Engineer: Which surface of the target, an antibiotic biosynthesis monooxygenase domain protein from Syntrophotalea, does this nanobody cover?

Target sequence: MALTVVAKFVAKAGKEEELKKEFLERIEPTRAEPGCISYELHQDIDNPAIMVFLENWKSKEDLEKHLAMPYLQSLLGLVGDMCAEPPEIRMATKIA

Starting nanobody: EVQLVESGGGLVQAGGSLRLSCVASGILLIYGQMAWYRQPPGNERDWVATIWLSGMFSADSVKGRFTVSRDNAKNTLYLQMNSLEPEDTATYYCWDQNSDIWGQGTLVTVSS

The predicted pose of the binder on its target:
Amino acid sequence: MALTVVAKFVAKAGKEEELKKEFLERIEPTRAEPGCISYELHQDIDNPAIMVFLENWKSKEDLEKHLAMPYLQSLLGLVGDMCAEPPEIRMATKIA
Amino acid sequence: EVQLVESGGGLVQAGGSLRLSCVASGILLIYGQMAWYRQPPGNERDWVATIWLSGMFSADSVKGRFTVSRDNAKNTLYLQMNSLEPEDTATYYCWDQNSDIWGQGTLVTVSS
Repeated sequence: MALTVVAKFVAKAGKEEELKKEFLERIEPTRAEPGCISYELHQDIDNPAIMVFLENWKSKEDLEKHLAMPYLQSLLGLVGDMCAEPPEIRMATKIA
Repeated sequence: EVQLVESGGGLVQAGGSLRLSCVASGILLIYGQMAWYRQPPGNERDWVATIWLSGMFSADSVKGRFTVSRDNAKNTLYLQMNSLEPEDTATYYCWDQNSDIWGQGTLVTVSS
């Protein structure tokens, strides 16, 4: 079953560009994963600290493989240093 | 009815370890984002660590010392706390994002 992920990250003040750079480095490797349908990073129109991933995965298993990748594990390790609040992540299925 | 119940808090000396448990009823924990928060005496509730699927995120202050894990068969979230410091003294709460339900809290006191 295909899955949609919406993941919101809020950078600490002064860490916005650094966090964005870290996110951007993971775009191409993630899109190359066989299970990745789409992987798109967005930045809030008014607040550059707020960034949102819109992701589509072929299955939950493929998403779990993604979370196990070294480049993603290293990204998750940066969250405490770079984010002002815990990430908000929702997993959904397409219904329309 | 959805319920989260924390346990495992207590008094521990600095440098020690403690494992907190959060048992869920009325929901399955395996699909959602779950988190531990803590409220130090006289302070606001602070984020500690989050688990989502196989991924874990933690506050910088506990990175490398605290680990979140989940036992799906027991429908239980754990917080393993190592190398405890007096500054870790707080009431610890578990939170489930999907239901937006908080547990009652469990007190951890770290003595120097």

Analyst: It covers a largely hydrophobic helical face, including target L63, L67, L76 and V79, and the neighbouring strand from E88 to M91. Charged K60 and E64 sit alongside. Numbering is sequential along each chain, not an antibody scheme. All structures and binding outcomes here are computed, not measured.

Engineer: In the first trial, does the nanobody gain or lose affinity with S54P and S58K in CDR2?

Analyst: It is predicted to lose a great deal. Binder S54 originally grazes target E64 and L67, while S58 shares a backbone hydrogen bond with target G80. The variant has no reliable placement, and neither replacement can be blamed alone.

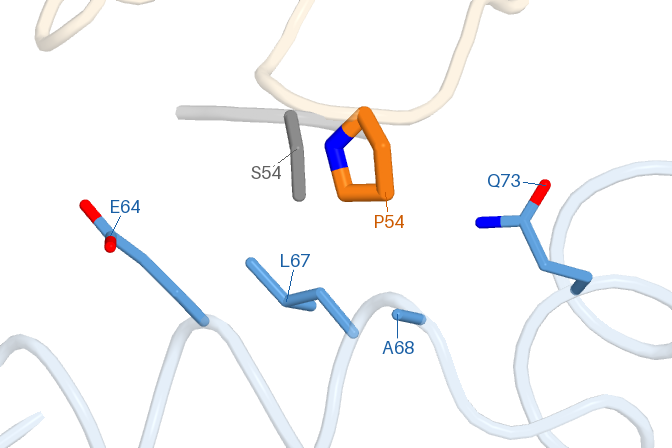
S54P near target E64 and L67, with the old side chain gray, the new one orange and target residues blue. Only one of the repeated predictions is pictured each time, with dashes for its possible hydrogen bonds; the discussion ignores those that don't recur across predictions.

Engineer: Characterise the binding outcome of L53D with F57Y, also in CDR2.

Analyst: Severely impaired predicted binding. Binder L53 rests against target L63, E64, L67 and M91, and binder F57 against target L76, V79, P87 and I89. Added polarity may suit these greasy patches poorly, but no trustworthy pose emerges.

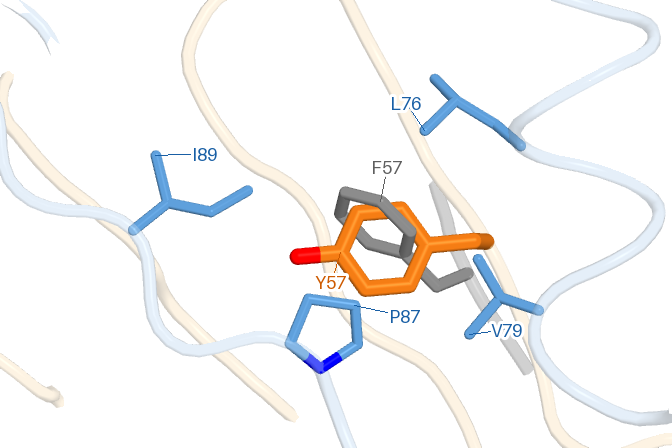
F57Y beside target L76, V79, P87 and I89.

Engineer: Do G55S and F57K strengthen the binder's hold?

Analyst: No, modelled binding gets much weaker. Binder G55 only brushes target L67 and L76, whereas lysine at 57 replaces a well-packed ring with a charge. That could be costly, though the variant's placement is uncertain and the effects are inseparable.

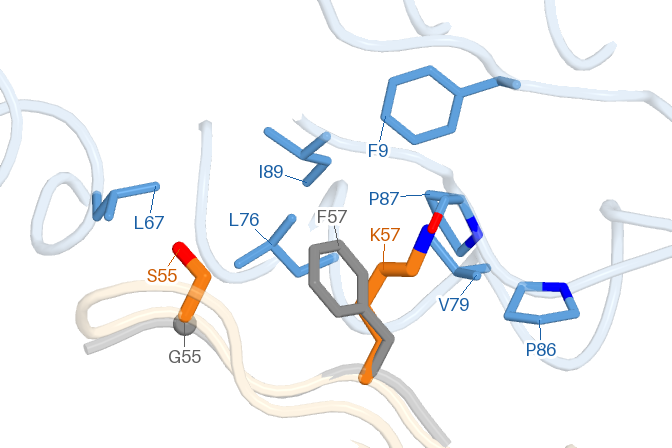
G55S and F57K, laid onto the earlier pose, near target L67, L76, V79 and I89.

Engineer: Is I30Y in CDR1, with S58L, expected to increase affinity?

Analyst: Yes, an increase is expected. Binder I30 hardly reaches target K60, but tyrosine packs against it and hydrogen-bonds to it. Binder position 58 loses its backbone bond to target G80, while binder N98 gains a hydrogen bond to target R90. The gains may outweigh the loss. Both replacements carry forward as the current lead.

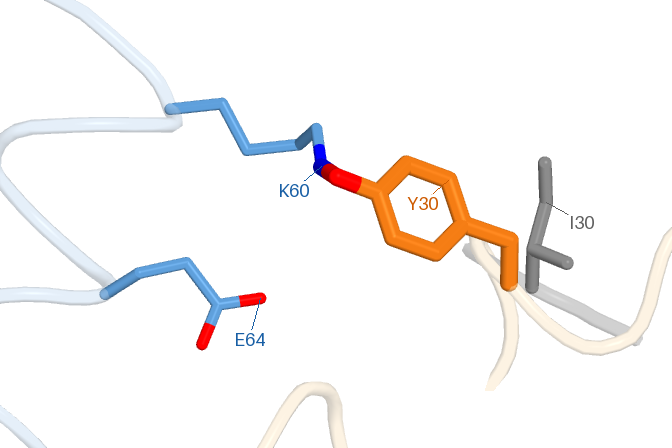
I30Y beside target K60 and E64.

Engineer: What is the effect of F57L alone?

Analyst: Strongly unfavourable in the prediction. The ring's packing against target L76, V79, P87 and I89 gives way to an unresolved pose. Leucine is hydrophobic too, so size or shape probably matters here.

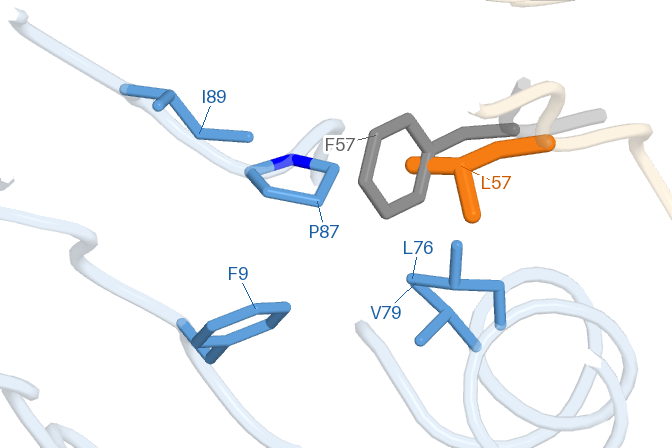
F57L among target F9, L76, V79, P87 and I89.

Engineer: Does F57W weaken or strengthen binding?

Analyst: It greatly weakens predicted binding. Tryptophan keeps contact with target V79 and P87 but loses L76 and I89, suggesting that the larger ring cannot settle where phenylalanine does.

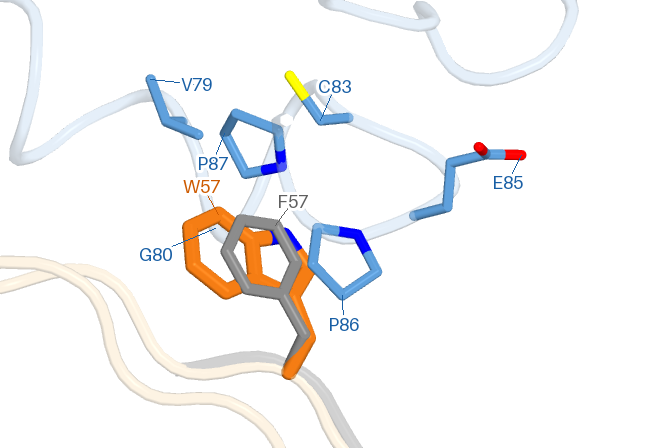
F57W near target V79, G80 and P87, with the old binder laid onto the new pose.

Engineer: Does F57V, with Q97W in CDR3, gain or lose affinity?

Analyst: Computed affinity falls sharply, with no dependable pose. Besides removing the F57 ring, this replaces binder Q97, which hydrogen-bonds to the target I89 backbone and leans on R90. Either change could contribute.

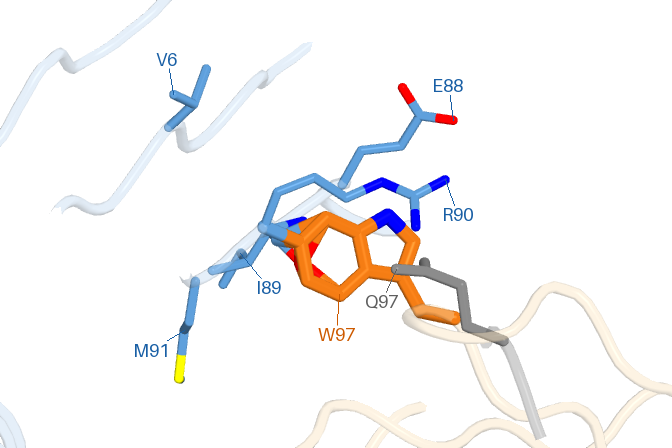
Q97W beside target E88, I89 and R90.

Engineer: How does binding fare with W52Y and L58T in CDR2?

Analyst: It is predicted to be badly impaired. Binder W52 contacts target V5, L63, L67, I89 and M91, while binder L58 just skims target G80. A tyrosine hydroxyl might be unwelcome in that nonpolar patch, but with paired replacements and no clear pose, this is conjecture.

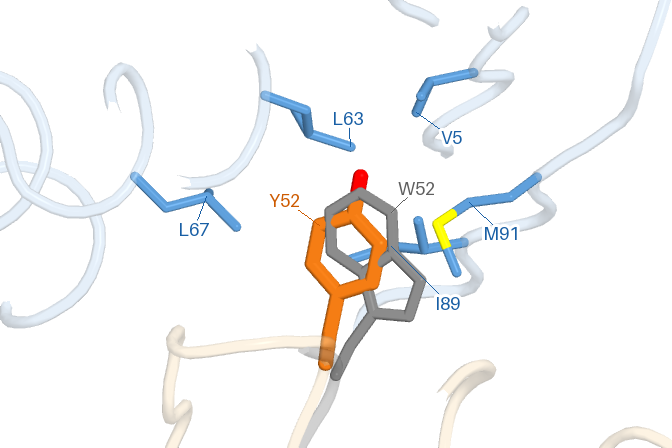
W52Y among target V5, L63, L67, I89 and M91.

Engineer: Do S54G and N98S, the latter in CDR3, tighten the hold?

Analyst: No, modelled binding becomes far weaker. In the current lead, S54 hydrogen-bonds to target E64 through both backbone and side chain, and N98 bonds to target R90. Shorter residues may forfeit those links, though the variant cannot be confidently placed.

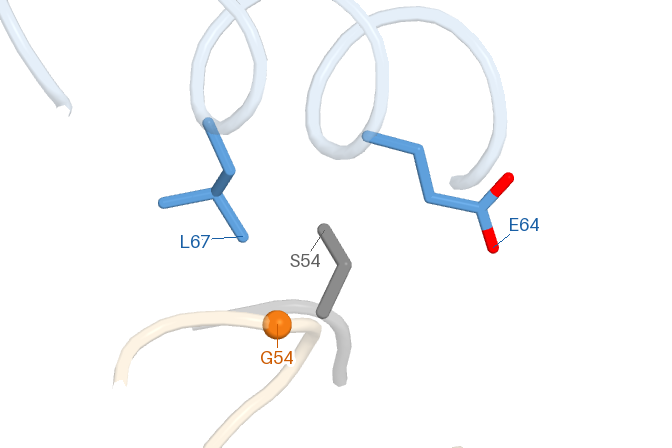
S54G beside target E64 and L67.

Engineer: Is Q33E in CDR1 expected to raise affinity?

Analyst: Yes, a rise is expected, and it joins the current lead. Glutamine hydrogen-bonds to the target backbone at P87 and I89. Glutamate keeps the I89 bond and packs against target E88 and I89. A closer fit may help, although the contacts don't explain why an acid is favoured beside acidic E88.

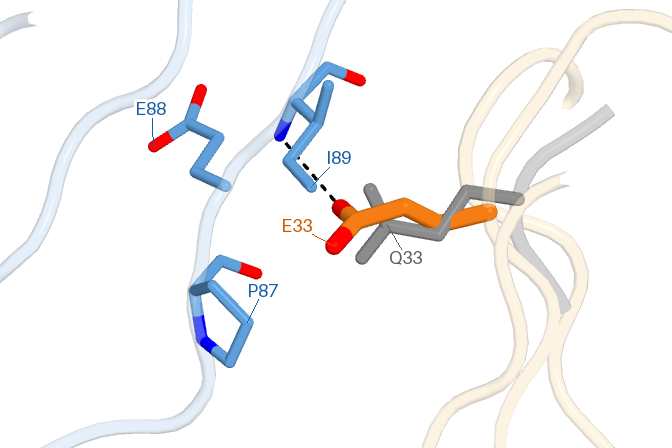
Q33E beside target P87, E88 and I89.

Engineer: Characterise the effect of S54I.

Analyst: Unfavourable: predicted binding suffers heavily, and no convincing pose remains. Isoleucine is bulkier and lacks the hydroxyl that bonds to target E64, so this position seems to need a small hydrogen-bond donor.

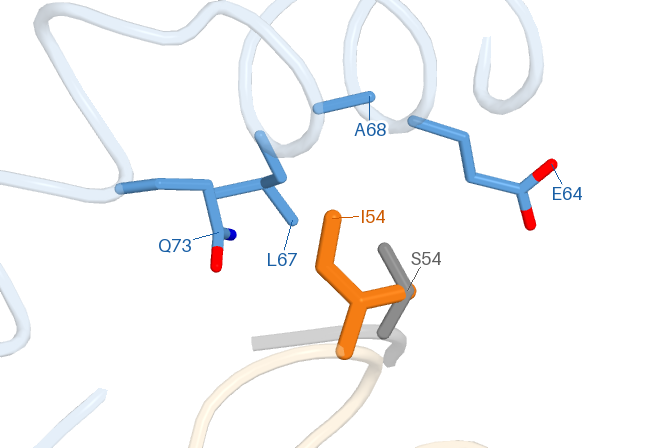
S54I near target E64, L67, A68 and Q73.

Engineer: Does Q97L weaken or strengthen binding?

Analyst: It weakens computed binding substantially. Leucine retains glutamine's packing against target R90 and adds E88, but binder E33 stops packing against target E88 and I89. A polar residue may suit this strand better, though these shifts hardly explain so large a drop.

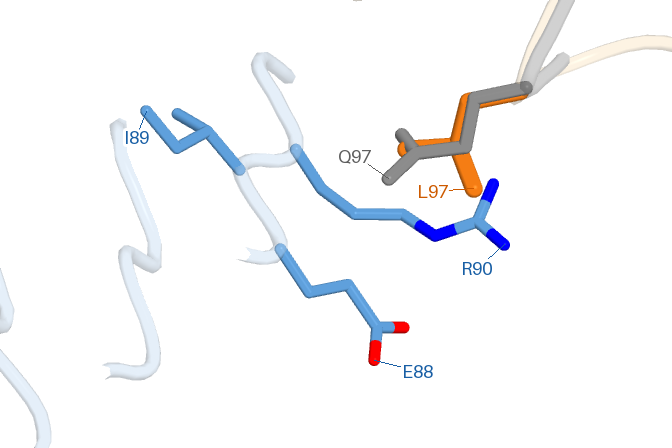
Q97L beside target E88, I89 and R90.

Engineer: Does M56L in CDR2, with N98K, gain or lose affinity?

Analyst: A large loss is predicted. Binder position 56 only grazes target L76 either way. Lysine at 98 loses the hydrogen bond to target R90, perhaps through charge repulsion. Binder Q97 also leaves R90, although binder F57 gains contact with target F9.

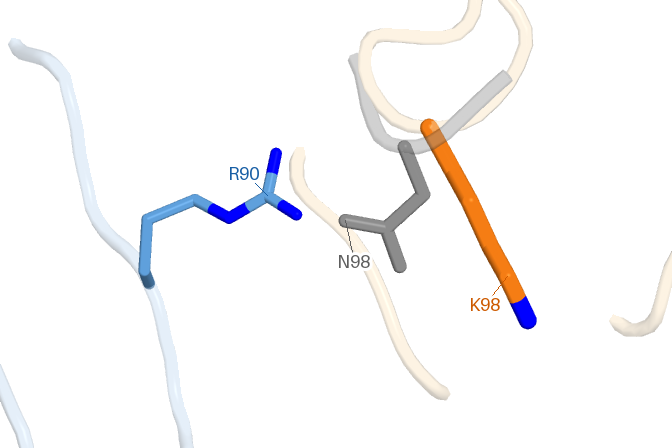
N98K near target R90.

Engineer: What is the binding outcome of Y30P with L53Y?

Analyst: Greatly impaired, by prediction. Binder Y30 now only brushes target K60, and proline makes no lasting contact. Y53 keeps leucine's partners and adds hydrogen bonds to target E64 and the K60 backbone, while binder Y31 also bonds to K60. However, binder E33 loses its packing, and S54 its backbone bond to target E64. New contacts evidently need not mean a better fit.

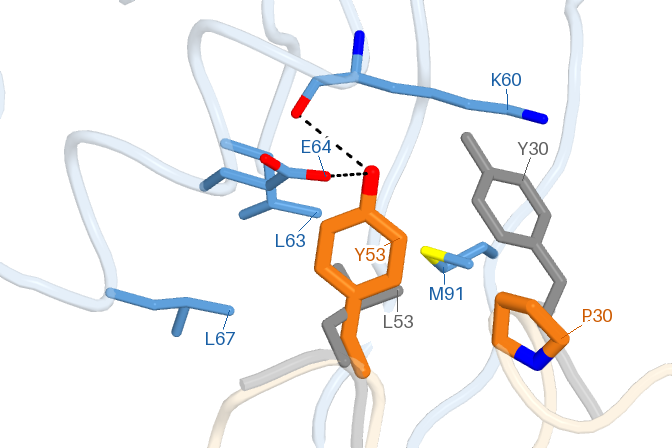
Y30P and L53Y near target K60, L63, E64, L67 and M91.

Engineer: Do Y31E in CDR1 and W52F strengthen the hold?

Analyst: Yes, predicted binding strengthens, and both enter the current lead. Binder Y31 scarcely touches target M91, whereas E31 forms a salt bridge with target K60. F52 keeps tryptophan's partners except target V5. Binder E33's packing and N98's bond to target R90 disappear, so neither seems essential. The charge pairing plausibly helps, but neither replacement is tested alone.

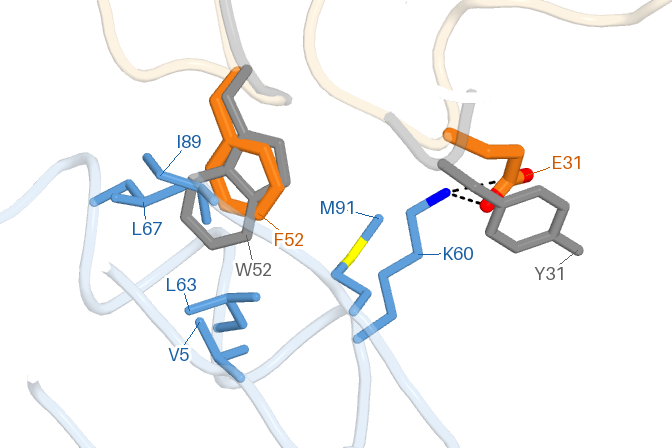
Y31E and W52F near target K60, L63, L67, I89 and M91.

Engineer: Are L53E and F57N expected to increase affinity?

Analyst: No, a steep decrease is expected, with no credible pose. Binder L53 covers the target patch around L63 and L67, and F57 the one around L76 and V79. Polar replacements probably match both poorly.

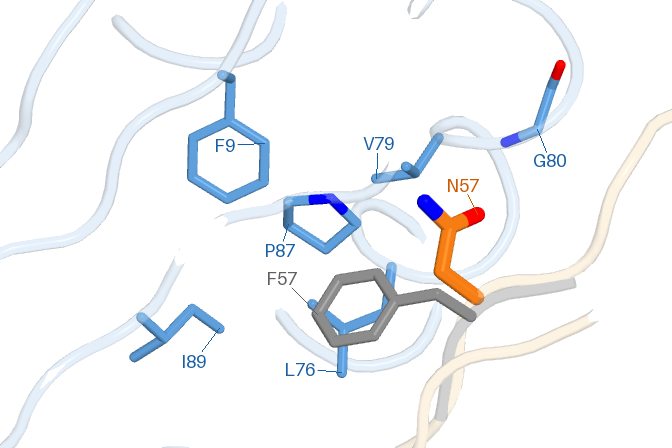
F57N, laid onto the earlier pose, near target L76, V79, P87 and I89.

Engineer: Which design comes out best overall?

Analyst: The one carrying I30Y, Y31E, Q33E, W52F and S58L, which is predicted to bind far better than the start, with a confidently modelled interface.

Final sequence: EVQLVESGGGLVQAGGSLRLSCVASGILLYEGEMAWYRQPPGNERDWVATIFLSGMFLADSVKGRFTVSRDNAKNTLYLQMNSLEPEDTATYYCWDQNSDIWGQGTLVTVSS

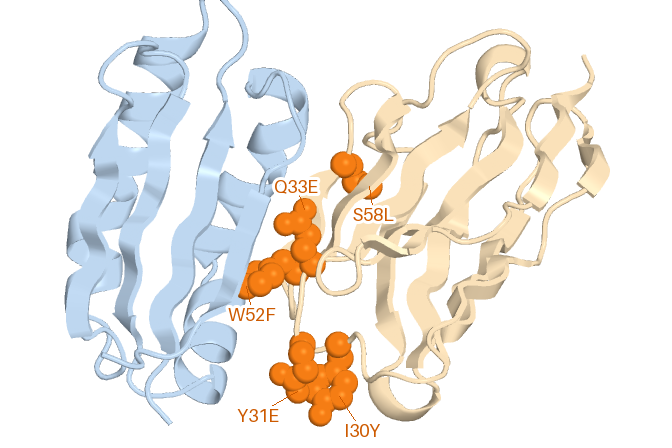
The final complex, with the target pale blue, the binder pale orange and side chains that differ from the start as orange spheres.

Engineer: What does this target want from a binder?

Analyst: The predictions favour a hydrophobic CDR2 centre: F52 and L53 against target L63, L67 and M91, and F57 against target L76, V79, P87 and I89. Position 57 appears especially particular, since even leucine or tryptophan alone fares much worse.

Around that centre they favour polar partners: binder E31 for target K60, a small S54 for target E64, and binder E33 and Q97 for the target I89 backbone. Framework W47, D60 and K63 contact the target in both starting and final designs but go untested, with binder D60 near like-charged target D81.

They argue against hydrophobic replacements at binder 54 and 97. Less certainly, because the evidence comes from paired replacements, they also disfavour polar residues at 57, acids or tyrosine at 53, tyrosine at 52, and a lysine facing target R90.